Interviewer: What surface of the target does the binder cover?

Designer: A mostly helical face of an MPN domain-containing protein from Erythrobacteraceae, hydrophobic in the middle and charged around the edges. The minibinder lays two helices across it. Every structure and binding effect here is computed, not measured.

Interviewer: The target sequence is: MGSRSDDFAETLIGRFGSISGIINASPDALREALKQDPSVADAVIACRELIRISTLEELVSERVSPLNPAFRDYLIAELDNPAEERLQAIYLDRDDRFIRDERVSQGSRDSLSVRLRYLLHRALDLGAFGLIVAHNHPSGSATPSTMDRDATERLRQLTASLDIKLVDHCIVARGCVFSMAQNKLI

The starting binder is: MNRRETLERLQKKFKKVMKEFGKFVKELAKIYKETGDKELLKKIKDFQEAFETIFKVFELEFERIKKQ

Here is the predicted structure of the unmutated complex.
């Protein structure tokens, strides 16, 4: 015999697979999953946003580093999504402190060259001296493809020509984060 | 950091939110006693339900990890 909260939890884990999936789900998807109890659905949305905000606040409180667990927590909270591929940019100042993050490729049909130009334009606009890019693999493998490696090298060369450091390119899948700069799971 | 460690760190953050909710509920209960606002009481109950739901999602996910 379960409580209402037991039933809701079973529904959410069944629909979204994990707490990371719930954190990454759209509000509309969460409302649909809990549609018979709309006010509870809204409260669940609010609660998971508090978790998301907590990961972001930890990230911004110090220098951003692949060695810091806060960075890994942030990437998983933002990108561990089995449904669709997303690209996240993180812009850093001269001291590797967080300036801004930005979702880049969600809903875009642009070529790689157009997206790289966008990243460079935004980095200059924000006065960034460092850039981290990250994306997820819905397939569940955090292993970089040849295309991932080629795109990273192109971005590194372009950013370097503008005195912007490409700090890392990270790949997120199934609760794992692969750092291309470290060439390993972090 | 593996999945278990990441899950533990997220749960710790959630538990901090739950603790602050308890303090918030005490303030809301005082307002309810002064106003009789039934919508406020309903919102308190909805948040309690949501927190318990998310707590149970964590428990289900931890149980999955133990079985591996």
């Amino acid at each position: 015999m379960g409580s209402r909260s037991d039933d809701f939890a079973e529904t959410l884990i069944g629909r979204f697979g994990s707490i990371s999936g719930i954190i990454n789900a759209s509000p509309d998807a969460l409302r649909e999953a809990l549609k018979q109890d709309p006010s509870v659905a809204d409260a669940v949305i609010a609660c998971r946003e508090l978790i998301r905000i907590s990961t972001l606040e930890e990230l911004v409180s110090e220098r951003v580093s692949p060695l810091n667990p806060a960075f890994r927590d942030y990437l998983i909270a933002e990108l561990d999504n089995p449904a669709e591929e997303r690209l996240q940019a993180i812009y850093l100042d001269r001291d590797d402190r967080f300036i801004r993050d930005e979702r880049v490729s969600q809903g875009s049909r642009d070529s790689l060259s157009v997206r790289l130009r966008y990243l460079l334009h935004r980095a200059l606009d924000l006065g960034a001296f460092g850039l981290i890019v990250a994306h997820n693999h819905p397939s569940g493998s955090a292993t970089p493809s040849t295309m991932d490696r080629d795109a990273t090298e192109r971005l590194r060369q372009l950013t370097a020509s503008l005195d912007i450091k490409l700090v890392d390119h990270c790949i997120v899948a199934r609760g794992c984060v692969f750092s291309m700069a470290q060439n390993k799971l972090i | 950091m593996n999945r278990r460690e990441t899950l533990e760190r997220l749960q710790k953050k959630f538990k901090k939110v739950m603790k602050e909710f308890g303090k918030f509920v005490k303030e809301l209960a005082k307002i309810y006693k002064e106003t009789g606002d039934k919508e406020l009481l309903k919102k308190i109950k909805d948040f309690q339900e949501a927190f318990e739901t998310i707590f149970k999602v964590f428990e289900l996910e931890f149980e999955r990890i133990k079985k591996q």

Each mutant is compared with the best design so far, the reference. What about the binder swap p.Lys13Arg?

Designer: Lys13, on the first helix, touches the target's Thr55 and forms salt bridges with Glu58 and Asp73. Predicted affinity is essentially unchanged, so Lys stays. Arg keeps the Glu58 bridge and reaches Ser54 but loses Asp73, apparently an even trade.

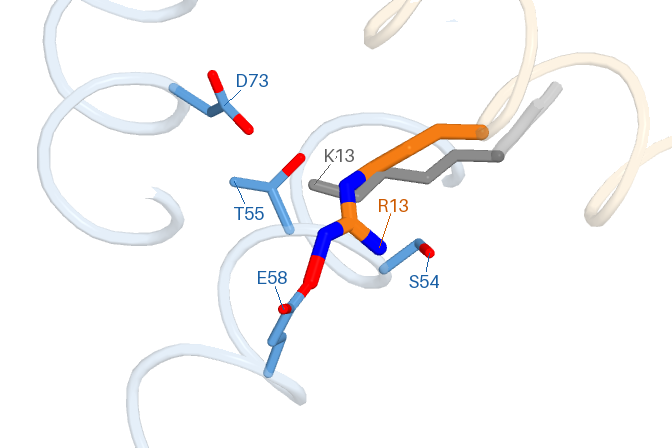
The swap p.Lys13Arg near target Ser54, Thr55, Glu58 and Asp73, with the old side chain gray, the new one orange and target residues blue. These views use one predicted model apiece and draw its polar contacts as dashes; the description keeps to bonds found in a majority of the models.

Interviewer: And p.Lys13Phe with p.Leu60Ile?

Designer: Lys13 holds those salt bridges, while Leu60, on the second helix, rests against the target's Ala9, Glu10 and Ile13. The calculation strongly disfavors this mutant and finds no reliable binding arrangement. Losing the positive charge may be responsible, though the swaps are not separated.

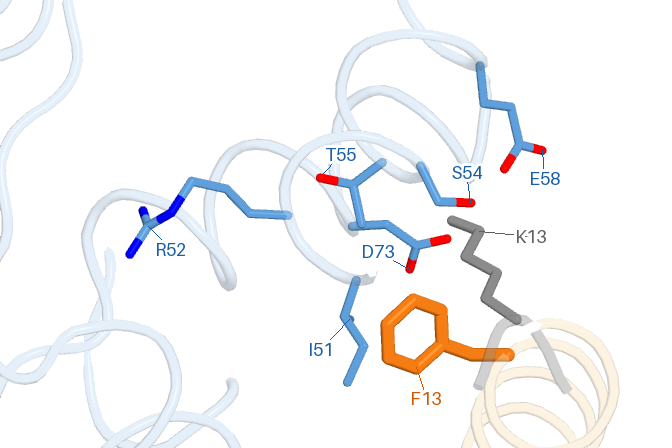
The swap p.Lys13Phe, overlaid on the earlier pose, near target Thr55, Glu58 and Asp73.

Interviewer: How about p.Lys13Asp with p.Glu61Phe?

Designer: Besides replacing that lysine, this changes Glu61, which touches the target's Ser18 and hydrogen-bonds to its Ile19 backbone. The mutant is predicted to bind far worse, and its placement is uncertain. Asp could repel the target's acids, and Phe has no hydrogen-bonding side chain, so either may contribute.

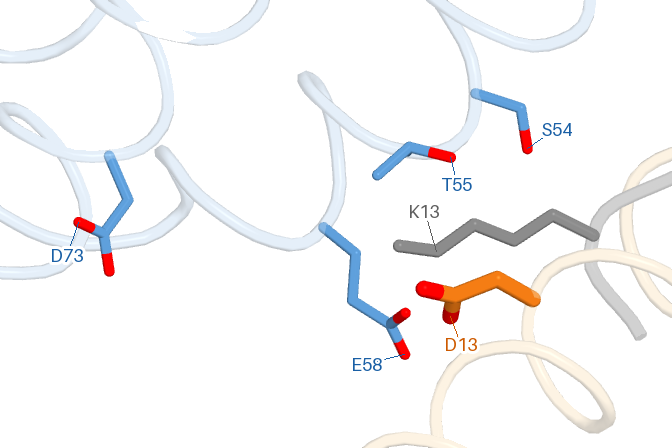
The swap p.Lys13Asp near target Glu58 and Asp73.

Interviewer: What do p.Glu52Arg and p.Leu60Met do?

Designer: Glu52 touches the target's Ser5, and Leu60 covers Ala9, Glu10 and Ile13. The calculation has no real preference, so neither swap is kept. Arg only grazes Ser5, while Met, similarly hydrophobic, retains leucine's partners.

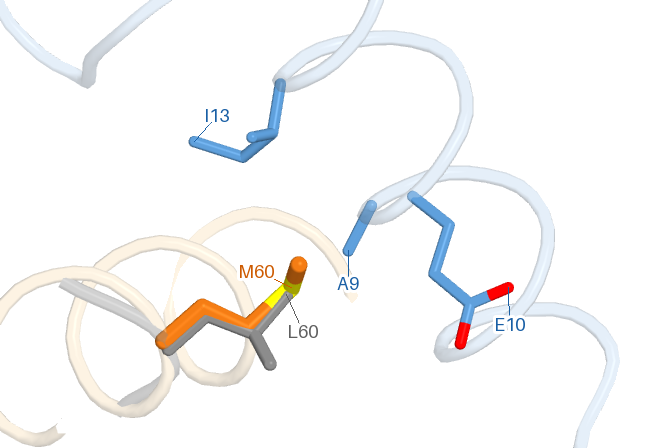
The swap p.Leu60Met beside target Ala9, Glu10 and Ile13.

Interviewer: And p.Ala29Ile with p.Glu49Leu?

Designer: Ala29 has no lasting target contact. Glu49 lies against the target's Arg4, Ser5, Phe8 and Val40 and hydrogen-bonds to the Ser5 backbone. Expected affinity stays level, and the reference stands. Ile29 remains off the interface, and Leu49 keeps the same neighbors, its nonpolar surface perhaps offsetting the lost hydrogen bond.

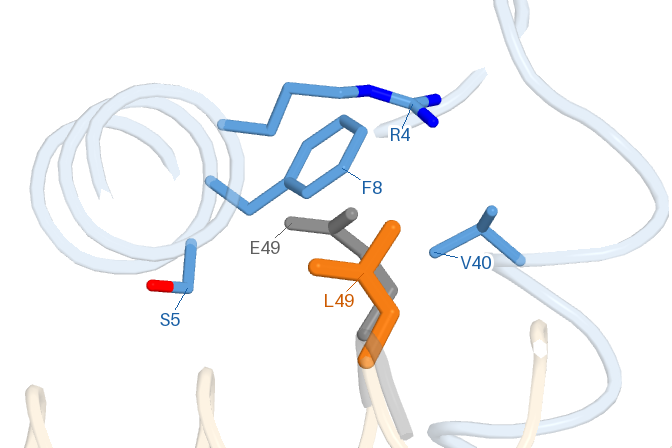
The swap p.Glu49Leu among target Arg4, Ser5, Phe8 and Val40.

Interviewer: What about p.Lys13Tyr?

Designer: It replaces the lysine that bridges the target's Glu58 and Asp73. This is expected to reduce affinity sharply, and no dependable complex emerges. With only one swap involved, position 13 is responsible, probably because this acidic patch suits a flexible, positive side chain better than a neutral ring.

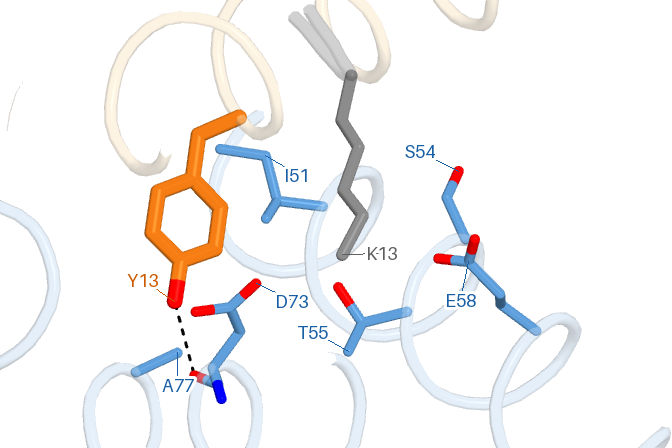
The swap p.Lys13Tyr near target Thr55, Glu58 and Asp73.

Interviewer: And p.Lys56Arg?

Designer: Lys56 hydrogen-bonds to the target's Ser3, touches Ser5 and forms a salt bridge with Asp6. The mutant is expected to be a weaker binder and is dropped. Arg keeps the bridge and reaches Ala9 but leaves both serines. Its broad, branched tip may fit poorly, though the contacts don't settle that.

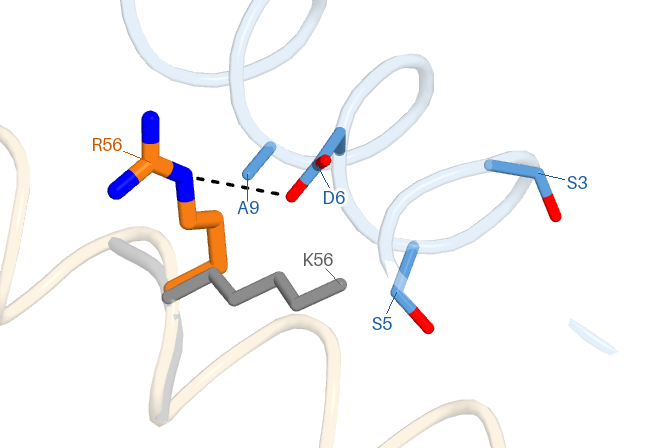
The swap p.Lys56Arg near target Ser3, Ser5, Asp6 and Ala9.

Interviewer: How do p.Met1Phe, p.Ala50Thr, p.Phe58Tyr and p.Glu61Trp fare together?

Designer: Met1 touches the target's Pro69 and Arg72, Ala50 meets Ala43 and Val44, Phe58 meets Ile19, and Glu61 contacts Ser18 and the Ile19 backbone. The set is heavily disfavored by the calculation, which cannot place the binder with confidence. Every swap adds bulk, so crowding is plausible, but none can be singled out.

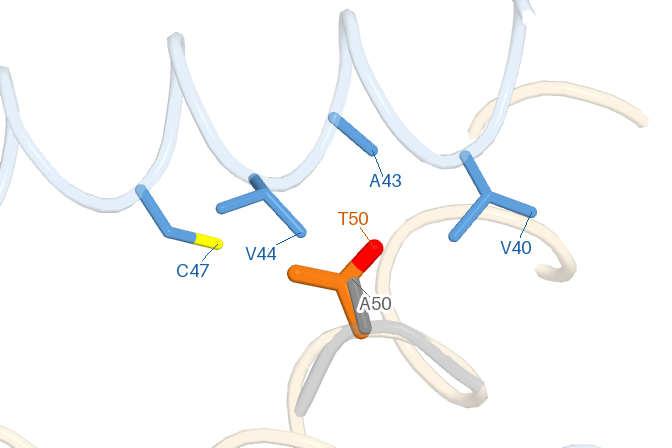
The swap p.Ala50Thr near target Val40, Ala43, Val44 and Cys47.

Interviewer: What about p.Val57Ala?

Designer: Val57 sits against the target's Ala9, Ile19 and Ile22. The swap is expected to enhance affinity, and this mutant becomes the reference. Ala touches the target's Ile13 instead, and the binder's Leu7 now reaches Ile19. A smaller side chain may let the helices settle more comfortably.

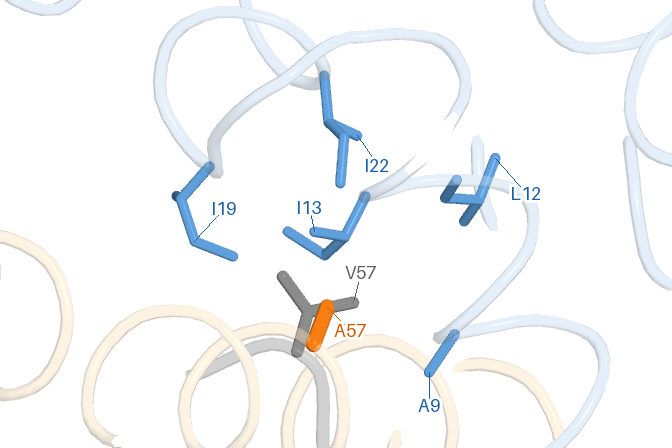
The swap p.Val57Ala near target Ala9, Ile13, Ile19 and Ile22.

Interviewer: And p.Arg3Gln with p.Thr53Ile?

Designer: Arg3 only brushes the target's Gly17 and Arg174, while Thr53 contacts Phe8 and Ala9. This mutant is predicted to bind better, so both swaps carry forward. Gln3 stays marginal, Ile53 adds Ser5, and the binder's Glu49 shifts into a salt bridge with the target's Arg4. Ile plausibly suits the oily Phe8 patch, and Gln removes a positive charge near Arg174, but their shares are unknown.

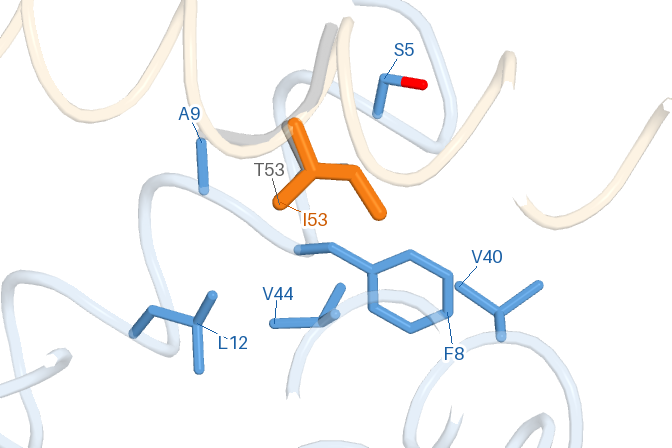
The swap p.Thr53Ile near target Ser5, Phe8, Ala9 and Val44.

Interviewer: What of p.Leu60Phe with p.Arg64Lys?

Designer: Leu60 and Arg64 both touch the target's Ile13, with Leu60 also covering Ala9 and Glu10. Predicted binding is about the same, and neither is adopted. Phe keeps leucine's partners, while Lys hydrogen-bonds to the target's Gly17 backbone. This edge seems tolerant.

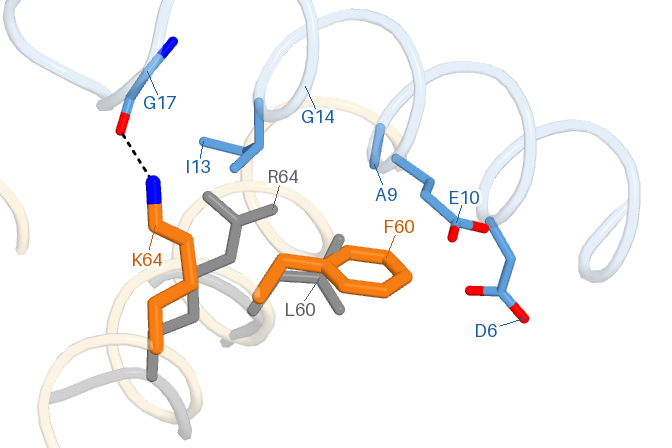
The swaps p.Leu60Phe and p.Arg64Lys near target Ala9, Glu10, Ile13 and Gly17.

Interviewer: And p.Leu10Trp?

Designer: Leu10, on the first helix, touches the target's Ile23. The calculation rates the mutant level with the reference, so Leu stays. Trp spreads across the target's Ile19, Ser20, Ile23, Ile51, Ile76 and Ala77 and hydrogen-bonds to Thr55. However, the binder's Arg9 and Lys13 lose some contact with Asp73, which may cancel the benefit.

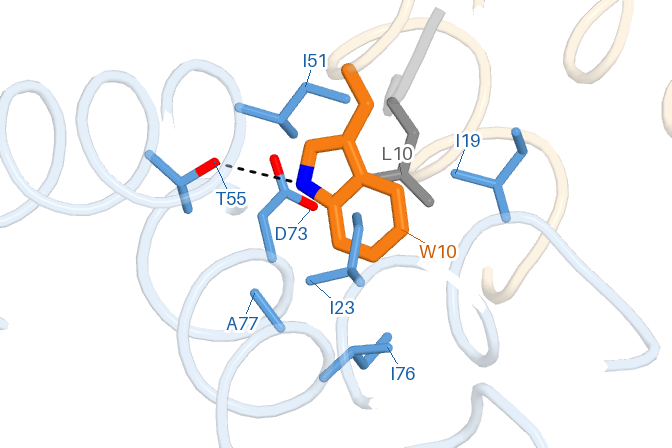
The swap p.Leu10Trp among target Ile19, Ile23, Ile51, Thr55 and Ile76.

Interviewer: What about p.Leu10Trp with p.Lys45Leu, p.Ile54Met and p.Glu61Asn?

Designer: Leu10 meets the target's Ile23, Lys45 has no stable partner, Ile54 touches Cys47, and Glu61 contacts Ser18 and the Ile19 backbone. This is expected to be a stronger binder, and all four swaps enter the reference. Trp fills the same pocket, Leu45 stays clear, and Met54 reaches the target's Ile22. Asn61 keeps the backbone hydrogen bond and also nestles against Ile19. Since Trp alone makes no difference, the gain seems to need at least one companion swap.

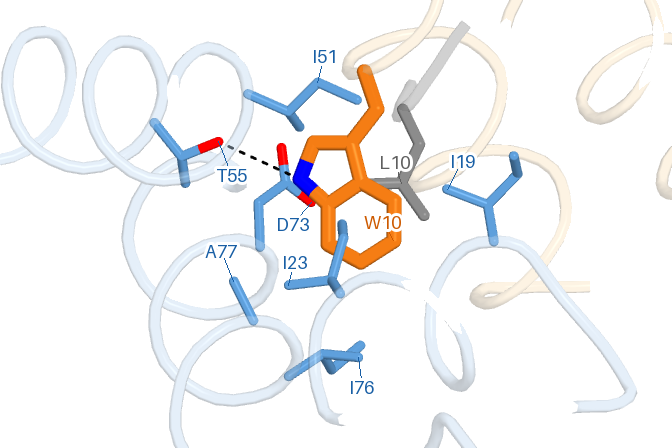
The swap p.Leu10Trp near target Ile23, Thr55, Ile76 and Ala77.

Interviewer: And p.Lys56Tyr?

Designer: Lys56 now contacts the target's Asp6, forming a salt bridge. Affinity is expected to hold steady, and Lys is retained. Tyr lies against Ser5 and Asp6 without the bridge. Given the result with Arg, fit may matter more here than charge.

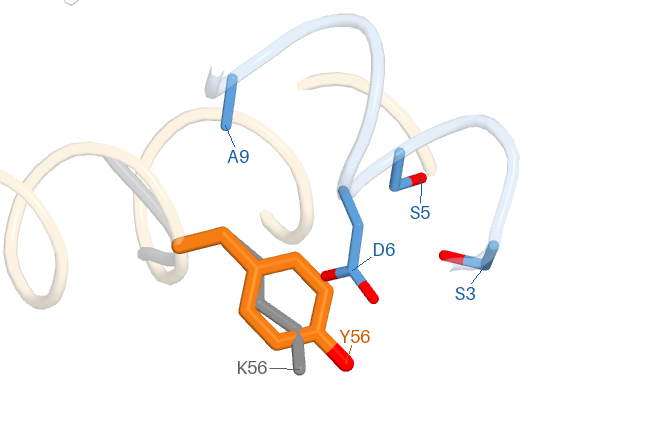
The swap p.Lys56Tyr near target Ser5 and Asp6.

Interviewer: How about p.Val17Phe?

Designer: Val17 hardly reaches the target's Leu50. The calculation is indifferent, so Val remains. Phe contacts Leu50 and Ser54, but the binder's Lys13 loses Ser54 and Thr55, so the ring may simply displace a neighbor.

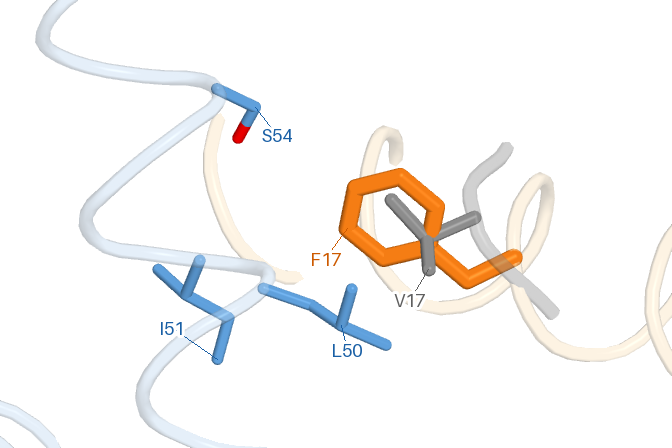
The swap p.Val17Phe near target Leu50, Ile51 and Ser54.

Interviewer: And p.Thr6Phe, p.Arg9Ala, p.Glu49Met and p.Glu52Val?

Designer: Thr6 hydrogen-bonds to the target's Arg72 and Asp73, and Arg9 forms salt bridges with Glu58 and Asp73. Glu49 pairs with Arg4, and Glu52 hydrogen-bonds to Ser5. Much worse binding is predicted, with no trustworthy docked structure. Stripping polar groups from both helices probably explains it. Earlier swaps at 49 and 52 are tolerated, which casts suspicion on 6 and 9 without proving it.

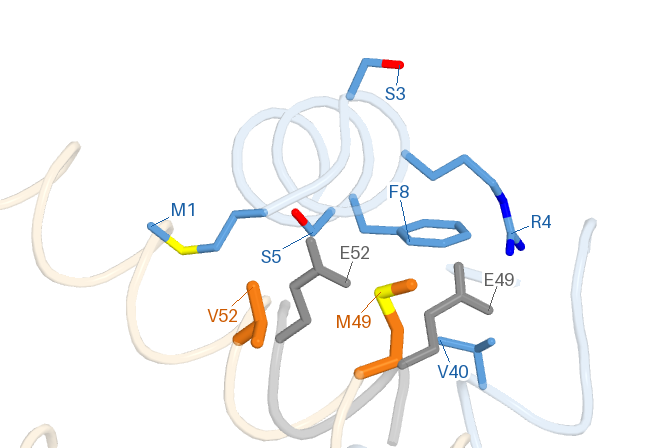
The swaps p.Glu49Met and p.Glu52Val near target Arg4, Ser5, Phe8 and Val40.

Interviewer: What about p.Trp10Tyr, p.Glu49Trp, p.Glu52Arg and p.Leu60Ile?

Designer: Trp10 fills the hydrophobic pocket by the target's Thr55, the glutamates engage Arg4 and Ser5, and Leu60 covers Ala9, Glu10 and Ile13. These swaps are expected to reduce affinity greatly and are discarded. Tyr hydrogen-bonds to the target's Asp73 and Ala77 backbones but loses Ile51, Thr55 and Ile76. Trp49 gives up the Arg4 bridge, Arg52 scarcely meets Ser5, and Ile60 keeps its partners. A polar hydroxyl in the pocket and lost charge pairing may both contribute.

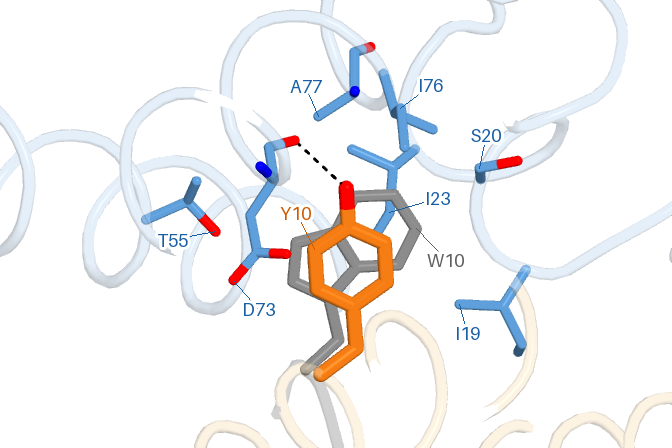
The swap p.Trp10Tyr near target Ile19, Ile23, Thr55, Asp73 and Ala77.

Interviewer: Which design comes out best?

Designer: The one carrying p.Arg3Gln, p.Leu10Trp, p.Lys45Leu, p.Thr53Ile, p.Ile54Met, p.Val57Ala and p.Glu61Asn. It is predicted to bind far better than the start, with a confidently modelled interface.

Its sequence is: MNQRETLERWQKKFKKVMKEFGKFVKELAKIYKETGDKELLKKILDFQEAFEIMFKAFELNFERIKKQ

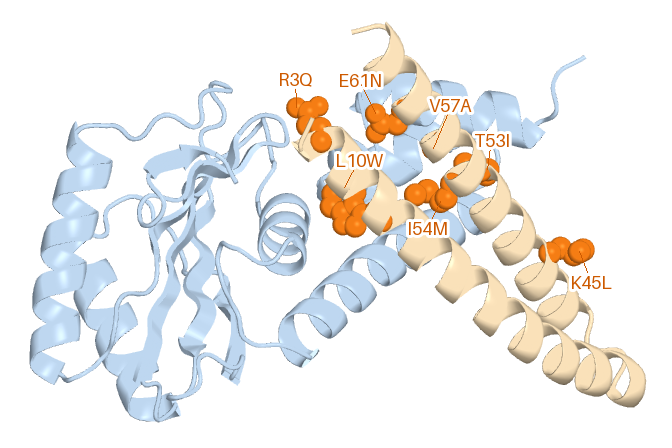
The final complex, with the target pale blue, the binder pale orange and side chains that differ from the start as orange spheres.

Interviewer: So what does this target want from a binder?

Designer: The predictions favor a hydrophobic center with matched polar edges. Binder Phe14, Phe47, Ala50, Phe51 and Phe58 cover the nonpolar middle. Position 57 does better small, while Trp10, Ile53, Met54 and Asn61 are favored as parts of combinations. Position 13 wants Lys or Arg facing the target's Glu58, with binder Thr6 and Arg9 supplying neighboring polar contacts. Position 60 accepts Leu, Met or Phe.

The calculations argue against an aromatic or acidic residue at 13, Arg at 56, and removing several polar anchors at once. Extra bulk alone earns no predicted gain at 10 or 17, where it comes with lost contacts next door.